# Reshaping a nanobody against an XRE-family regulator

The starting design is a nanobody that sits with its CDR2 and CDR3 loops against a short stretch of helix and the neighboring loops of its target, a Burkholderiaceae transcriptional regulator with an XRE-family helix-turn-helix domain. The structures and the effects of each change are computed predictions, not measurements.

The target sequence: MELAEVFGAVLREHRIRAELTQEQFAFEADIRRNYVSMLELGQHQPTLTMLFSLAAALKCSPSDLIAEVEQKLKNSRRSLRKAPKPAKKRVKASPRKSGREATDSSPRRARG

The starting nanobody: QVQLQESGGGLVQAGGSLRLSCAASGRDLSDYIMAWFRQTPGKEREFVAAIKRRSGGTLYADSVKGRLTISRGNAKNTVSLQMNVLKPDDTAVYYCAAGLSLLRLKSSYWGQGTQVTVSS

Here is the predicted structure of the unmutated complex.
Amino acid sequence: MELAEVFGAVLREHRIRAELTQEQFAFEADIRRNYVSMLELGQHQPTLTMLFSLAAALKCSPSDLIAEVEQKLKNSRRSLRKAPKPAKKRVKASPRKSGREATDSSPRRARG
Amino acid sequence: QVQLQESGGGLVQAGGSLRLSCAASGRDLSDYIMAWFRQTPGKEREFVAAIKRRSGGTLYADSVKGRLTISRGNAKNTVSLQMNVLKPDDTAVYYCAAGLSLLRLKSSYWGQGTQVTVSS
């Protein structure tokens, strides 16, 4: 995952945890709601100044946000190194994600 | 040390208008958010609108968008709530609040409230 996408995910998690809508968060940070959306989707990266403003609006420190970004990047790299390359789980699910069958789920991966 | 005083409440028929005002005293509120909440008996206070004093940025509850307008008042440290196309559901005690962030407004300075009653 790209850095901007990881930051956006961390930002969104904090906003939801604070029980803020994107509009409320934008109001707190004195920015436009569309900019919050772009940040959360990883379409834009904040300046350092903006990072501090975003953290203040969430009542957390900028270092908390960055530490979580670092951890997610580390976990993502570990997951990629461990993922079985040809692996496709045999799932009798519908075309949706594996939370469904076969049945709600896709064909299962036959792996040994 | 901040005192907030609301005014402008009253009785109005549905479809009518009212303008509420809130004056703050005691300190400079340039870095503050000022907001309106409302409460009907037996329910929790409901956010209505907020404005940042310095930037003028605004936020509205979905239920009031397009009908209610928060603005900085003519006098320093005042805010107004223009209420148009009023509905019986807008009947409530309206409170002015001031604080440094939206998340902490409930623990901030509050006025005594002004009654708005919208008859059908």

Residues are numbered sequentially along each chain, without an antibody numbering scheme. The nanobody's Ile33, Ala50, Lys52, Leu59 and Leu102 gather around the target's Phe27, an aromatic residue on a helix. Nearby, the target's acidic Glu23, Glu28 and Asp30 meet polar partners, while the nanobody's Leu103 lies against the target's Leu20 and Lys59.

Every change below is in the nanobody, and each variant is compared with the parent sequence, the best design up to that point.

## Along CDR2

What does Thr58Ala do? This CDR2 threonine only grazes the target's Phe27. The variant ranks worse and is dropped. It has no reliable placement on the target, which so faint a contact does not explain. Threonine may help hold the shape of CDR2.

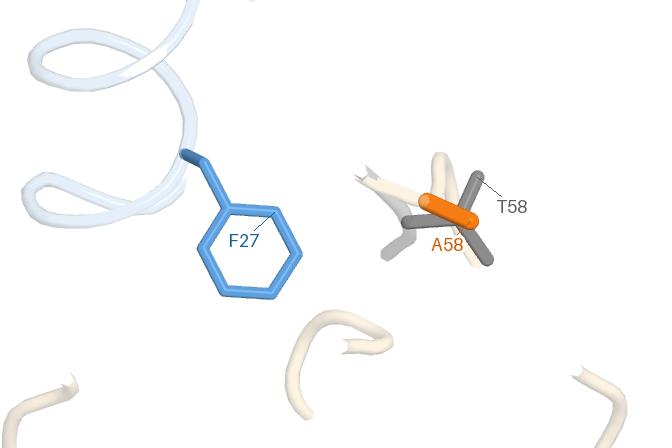
Thr58Ala beside the target's Phe27, with the old side chain in gray, the new one in orange and target residues in blue. The close-ups each come from a single predicted structure, whose polar contacts are dashed; a bond that most other predictions lack is treated as absent in the text.

How does Arg53Leu fare? Arg53, also in CDR2, has no lasting contact with the target. Predicted affinity rises, and Leu53 joins the parent sequence. The leucine makes no lasting contact either, but the nanobody shifts its position. Any benefit is probably indirect, perhaps through the way the loop settles.

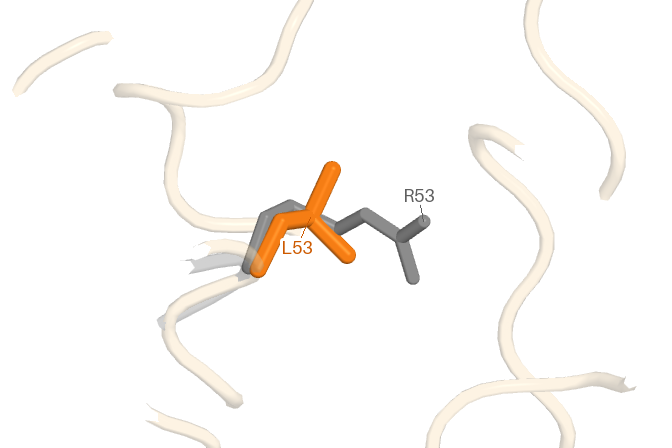
Arg53Leu, with the old binder laid onto the new pose and no target residue close enough to draw.

What about Gly57Phe with Thr58Val? Both original residues just brush the target's Phe27. The pair is inferior by the score, so neither is kept. Phe57 reaches the target's Phe27, Asp30 and Ile31, and Val58 remains marginal, but the pose moves and the nanobody's Leu102 stops resting against the target's Glu28. The ring may be too bulky, or the threonine hydroxyl may be missed.

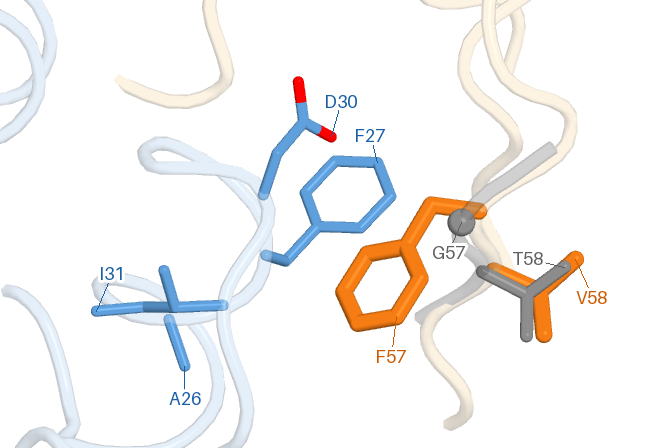
Gly57Phe and Thr58Val with the target's Ala26, Phe27, Asp30 and Ile31.

## The face of the target helix

Where does Leu59Phe with Leu102Ser lead? Leu59 in CDR2 covers the target's Glu23, Gln24 and Phe27. Leu102 in CDR3 lies against Gln24, Phe27 and Glu28, and its backbone hydrogen bonds to Glu28. Predicted affinity decreases, and both leucines stay. In the shifted pose, Phe59 keeps the same partners and Leu103 picks up a backbone hydrogen bond to Glu28, but Ser102 only skims the target's Glu28 and Lys59. Lost nonpolar cover over Phe27 is a plausible cost, though the two changes cannot be separated.

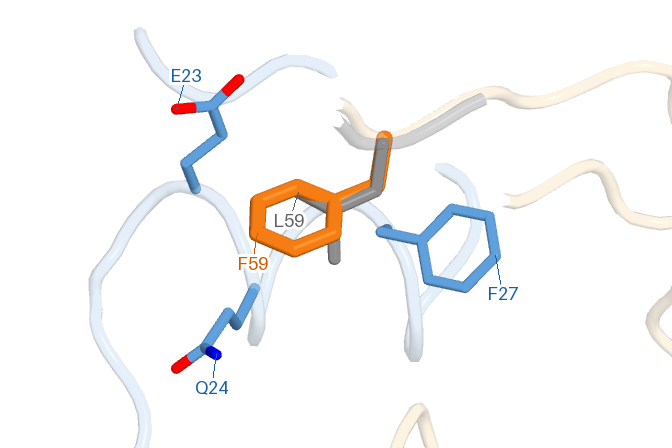
Leu59Phe with the target's Glu23, Gln24 and Phe27.

How do Thr58Ile and Leu102Lys compare? Thr58 is at the fringe of the target's Phe27, while Leu102 spans Gln24, Phe27 and Glu28. This variant ranks worse and is set aside, with no dependable pose. Lysine might seem a good partner for Glu28, but it probably makes a poor cover for an aromatic ring. Losing Thr58 could also contribute.

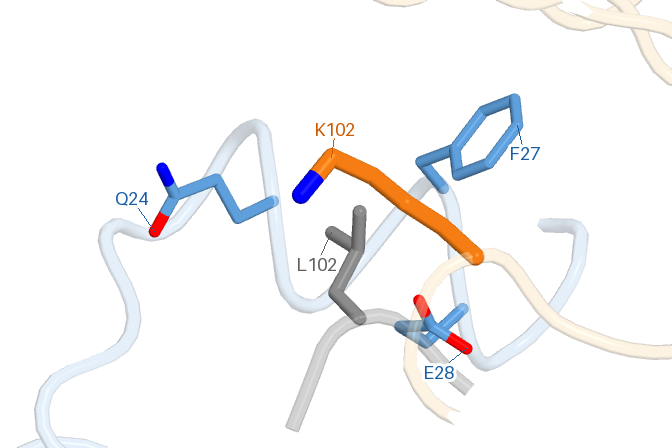
Leu102Lys with the target's Gln24, Phe27 and Glu28.

What happens with Ala50Trp and Arg104Glu? Ala50 in CDR2 sits against the target's Phe27, and Arg104 in CDR3 puts a positive charge near the target's positive Lys59. Predicted affinity falls, leaving the parent sequence in place. The complex cannot be modelled with confidence. Reversing the charge should remove a repulsion, so the likelier problem is a tryptophan crowded into space that fits a methyl group.

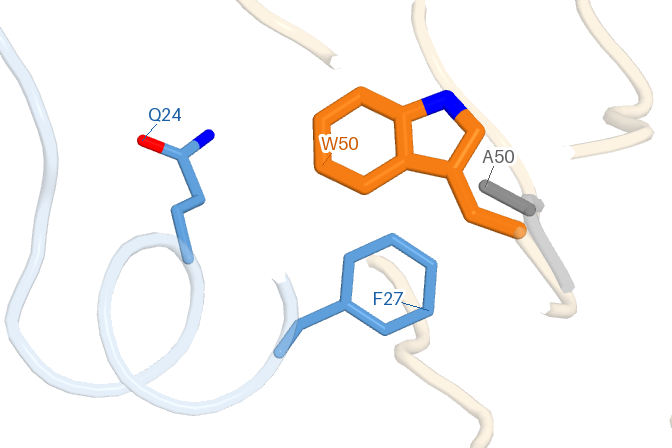
Ala50Trp with the target's Gln24 and Phe27.

What comes of Leu59Gln with Leu102Arg? These two leucines both contact the target's Gln24 and Phe27. The variant ranks far worse and is discarded. No trustworthy pose emerges, perhaps because two nonpolar contacts around the ring become polar at once, with side chains that are costly to pull out of water.

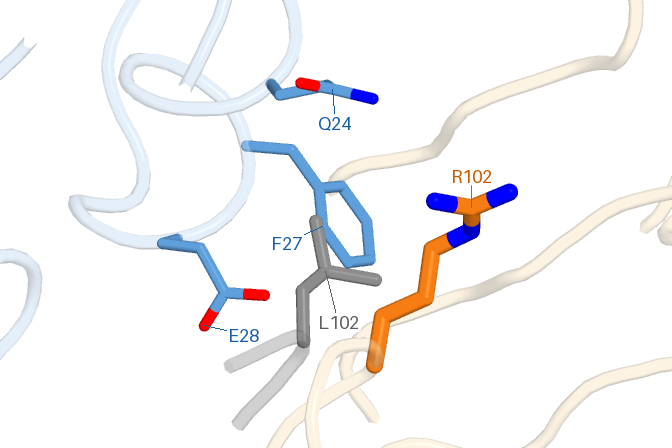
Leu102Arg with the target's Gln24, Phe27 and Glu28.

## Around Phe27 and Asp30

What is the effect of Ile33Val with Lys52Leu? Ile33 in CDR1 touches the target's Phe27. Lys52 in CDR2 hydrogen bonds to the backbone of Phe27 and Glu28, lies along both, and forms a salt bridge with Asp30. Predicted affinity is about unchanged, and the pair is not adopted. The pose adjusts, with Val33 still on Phe27 and Leu52 against Phe27 and Asp30. Nonpolar contact may make up for the lysine's lost polar bonds.

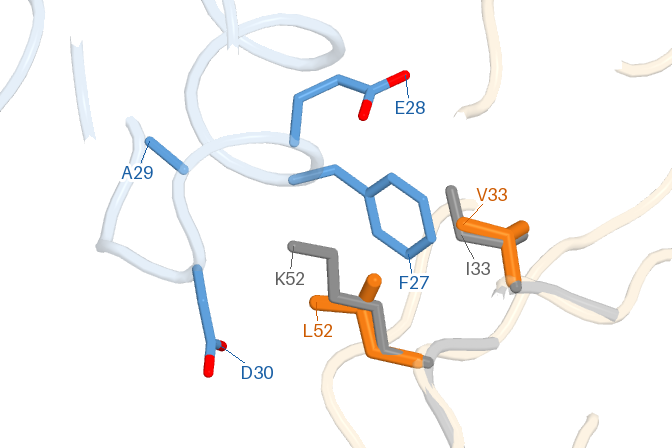
Lys52Leu and Ile33Val with the target's Phe27, Glu28, Ala29 and Asp30.

How does Gly57Ser with Arg104Glu turn out? Gly57 scarcely meets the target's Phe27, and Arg104 is close to the like charge of the target's Lys59. The variant ranks about level with the parent sequence, which is retained. In a shifted pose, Ser57 hydrogen bonds to Asp30 and Glu104 forms a salt bridge with Lys59. These bonds may do little more than replace bonds to water. The result also supports suspecting Trp50 in the earlier variant with Glu104.

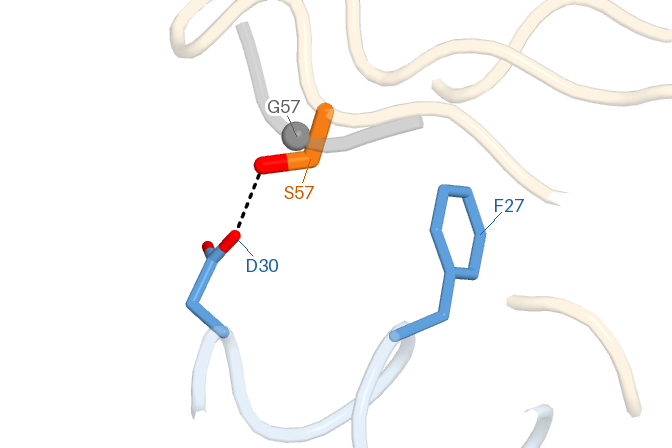
Gly57Ser with the target's Phe27 and Asp30.

What do Lys52Pro and Leu59Trp bring? Lys52 bonds to the target's backbone and Asp30, and Leu59 lies across Glu23, Gln24 and Phe27. Predicted affinity falls steeply, and neither change is carried forward. The nanobody's placement becomes uncertain. Proline removes the lysine's bonds and could distort CDR2, while tryptophan may be too large for the space against the helix.

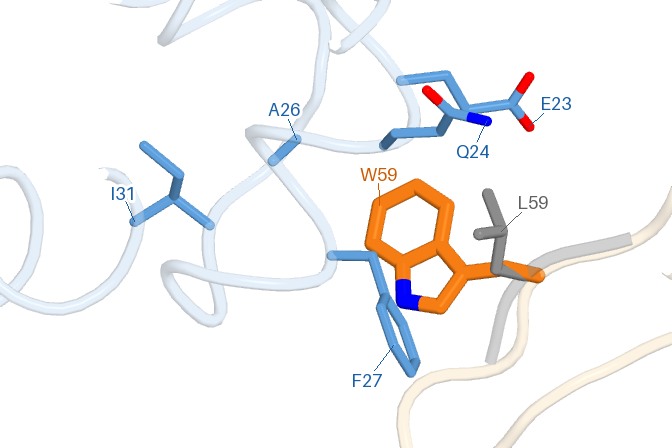
Leu59Trp, with the variant laid onto the earlier design's pose, beside the target's Glu23, Gln24, Ala26, Phe27 and Ile31.

And Ala50Ser with Leu59Gly? Both original residues contact the target's Phe27, and Leu59 also reaches Glu23 and Gln24. This variant is far inferior by the score and is left behind. It yields no convincing complex. Glycine removes the leucine side chain and serine adds polarity, which together probably erode the nonpolar seat for Phe27.

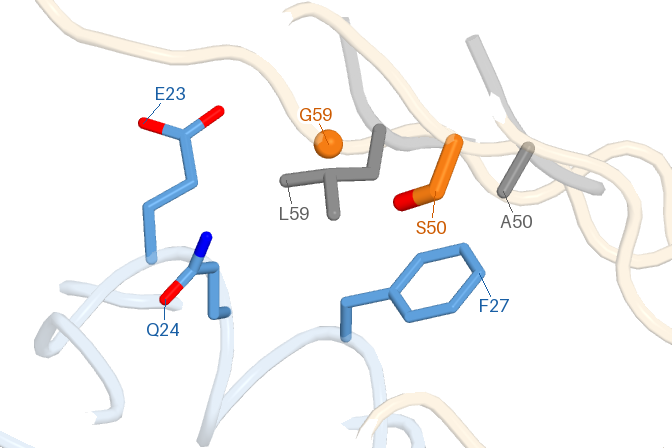
Leu59Gly and Ala50Ser with the target's Glu23, Gln24 and Phe27.

What follows from Ser55Gly with Leu59Arg? Ser55 in CDR2 hydrogen bonds to the target's Asp30, while Leu59 rests on the helix. Predicted affinity decreases sharply, so the parent sequence stands. There is no reliable pose to inspect. Arginine could in principle pair with Glu23, but it likely suits the neighboring Phe27 less well than leucine, and glycine gives up the serine hydroxyl.

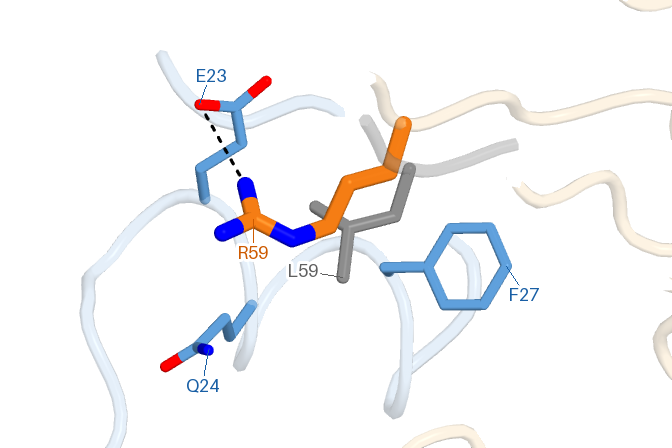
Leu59Arg with the target's Glu23, Gln24 and Phe27.

## CDR3 and the charged rim

Does Lys106Ser make a difference? This CDR3 lysine has no persistent partner on the target. The ranking is essentially the same, and Lys106 stays. The pose moves, but serine finds no persistent partner either, suggesting that this side chain contributes little to the interface.

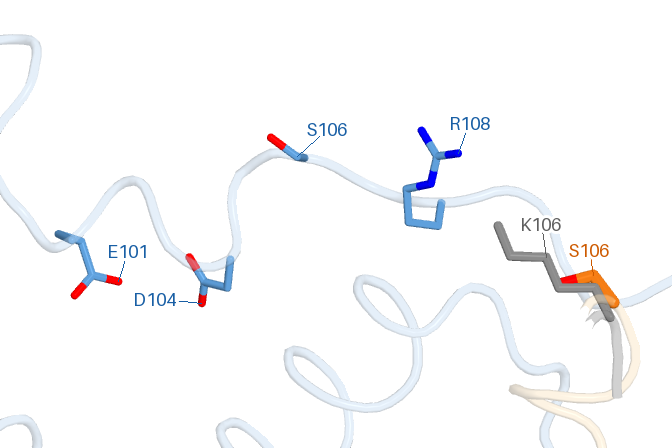
The nanobody's Lys106Ser with the target's Glu101, Asp104, Ser106 and Arg108.

How do Lys52Arg and Arg104Asp work out? Lys52 bonds to the backbone of the target's Phe27 and Glu28 and pairs with Asp30, while Arg104 sits near the target's Lys59. Predicted affinity increases, and both changes enter the parent sequence. As the pose shifts, Arg52 keeps the backbone hydrogen bonds and forms its salt bridge with Glu28 instead. Asp104 pairs with Lys59, and the nanobody's Ser101 gains a hydrogen bond to Glu28. Arginine's broad, hydrogen-bonding tip may suit this acidic edge, and aspartate replaces a repulsion with an attraction. Neither is tested alone.

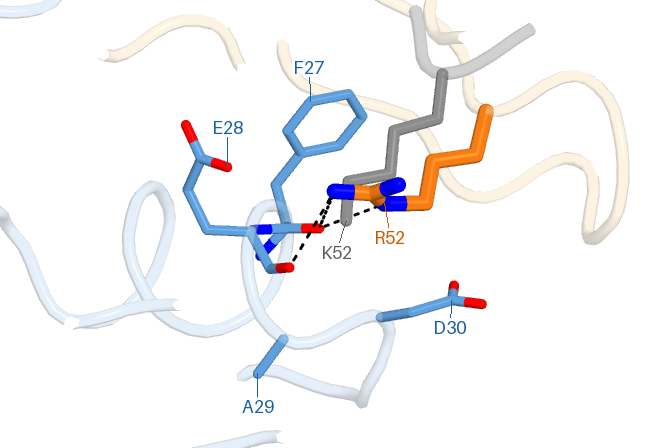
Lys52Arg with the target's Phe27, Glu28, Ala29 and Asp30.

What about Ser55Phe with Ser101Asp? Ser55 hydrogen bonds to the target's Asp30, and Ser101 in CDR3 to its Glu28. The variant ranks far worse, and both serines are retained. The prediction settles on no firm arrangement. Phenylalanine cannot replace the hydroxyl's bond, and aspartate would put a negative charge beside Glu28, so either could be responsible.

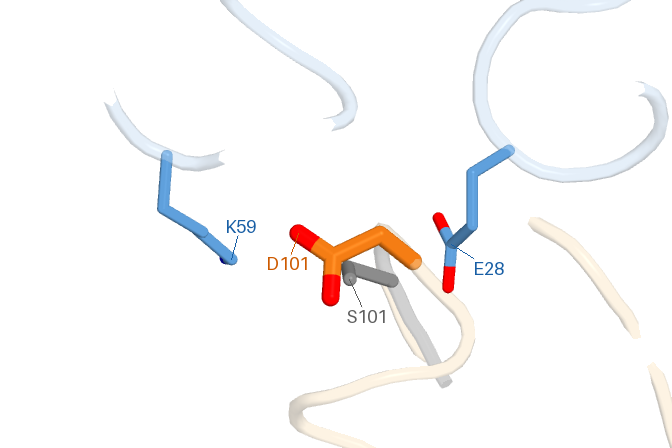
Ser101Asp, with the variant laid onto the earlier design's pose, beside the target's Glu28 and Lys59.

What happens with Gly57Ile and Ser108Trp? Gly57 makes only glancing contact with the target's Phe27, and Ser108 in CDR3 has no regular partner. The pair is superior by the score and becomes the parent sequence. Ile57 nestles against the target's Phe27, Asp30 and Ile31, while Trp108 makes no regular contact. The nanobody's Leu103 now also touches Glu28, its Asp62 is no longer close to the like-charged Glu23, and its Asp104 loses the salt bridge to Lys59.

Added nonpolar contact at position 57 is a plausible explanation, although an indirect effect of Trp108 is possible. Phe57 reached the same target residues in a variant that ranked worse, so side-chain shape or the accompanying changes probably matter too.

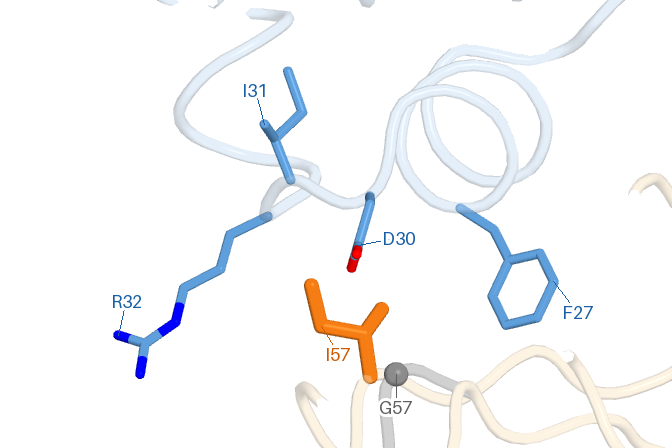
Gly57Ile with the target's Phe27, Asp30, Ile31 and Arg32.

## The assembled interface

The best design carries Lys52Arg, Arg53Leu, Gly57Ile, Arg104Asp and Ser108Trp. It ranks far better than the start, and its interface is predicted with confidence.

Its sequence: QVQLQESGGGLVQAGGSLRLSCAASGRDLSDYIMAWFRQTPGKEREFVAAIRLRSGITLYADSVKGRLTISRGNAKNTVSLQMNVLKPDDTAVYYCAAGLSLLDLKSWYWGQGTQVTVSS

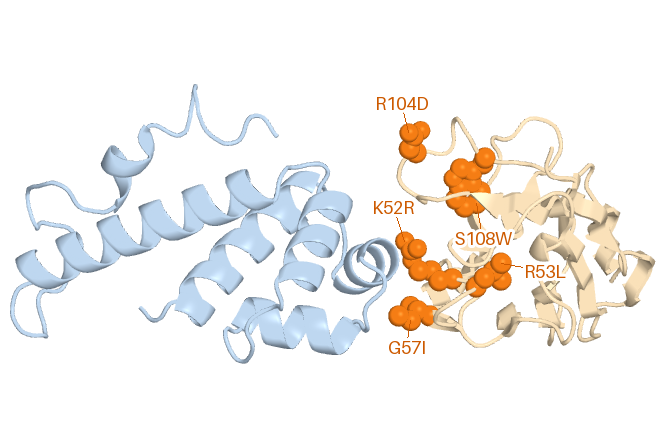
The whole final complex, with the target in pale blue, the nanobody in pale orange and side chains that differ from the start as orange spheres.

For this target, the predictions favor a close nonpolar fit around Phe27. The nanobody supplies it with Ile33, a small Ala50, Ile57, Leu59 and Leu102, while Leu103 extends the contact to the target's Leu20, Glu28 and Lys59. Around that center they favor partners for the target's polar groups: Arg52 for the backbone of Phe27 and Glu28, Ser55 for Asp30, Ser101 for Glu28, and the framework's Lys65 for Glu23. Leu53, Asp104 and Trp108 belong to the best design too, though they make no steady target contact in its model.

The predictions argue against replacing the nanobody's Leu59 or Leu102, particularly with polar or charged residues, as well as against bulk at position 50 and losing both hydrogen-bonding serines. Those warnings come from paired changes, so individual blame is uncertain. Thr58 is also worth keeping despite its faint contact, since replacing it with alanine alone lowers predicted affinity.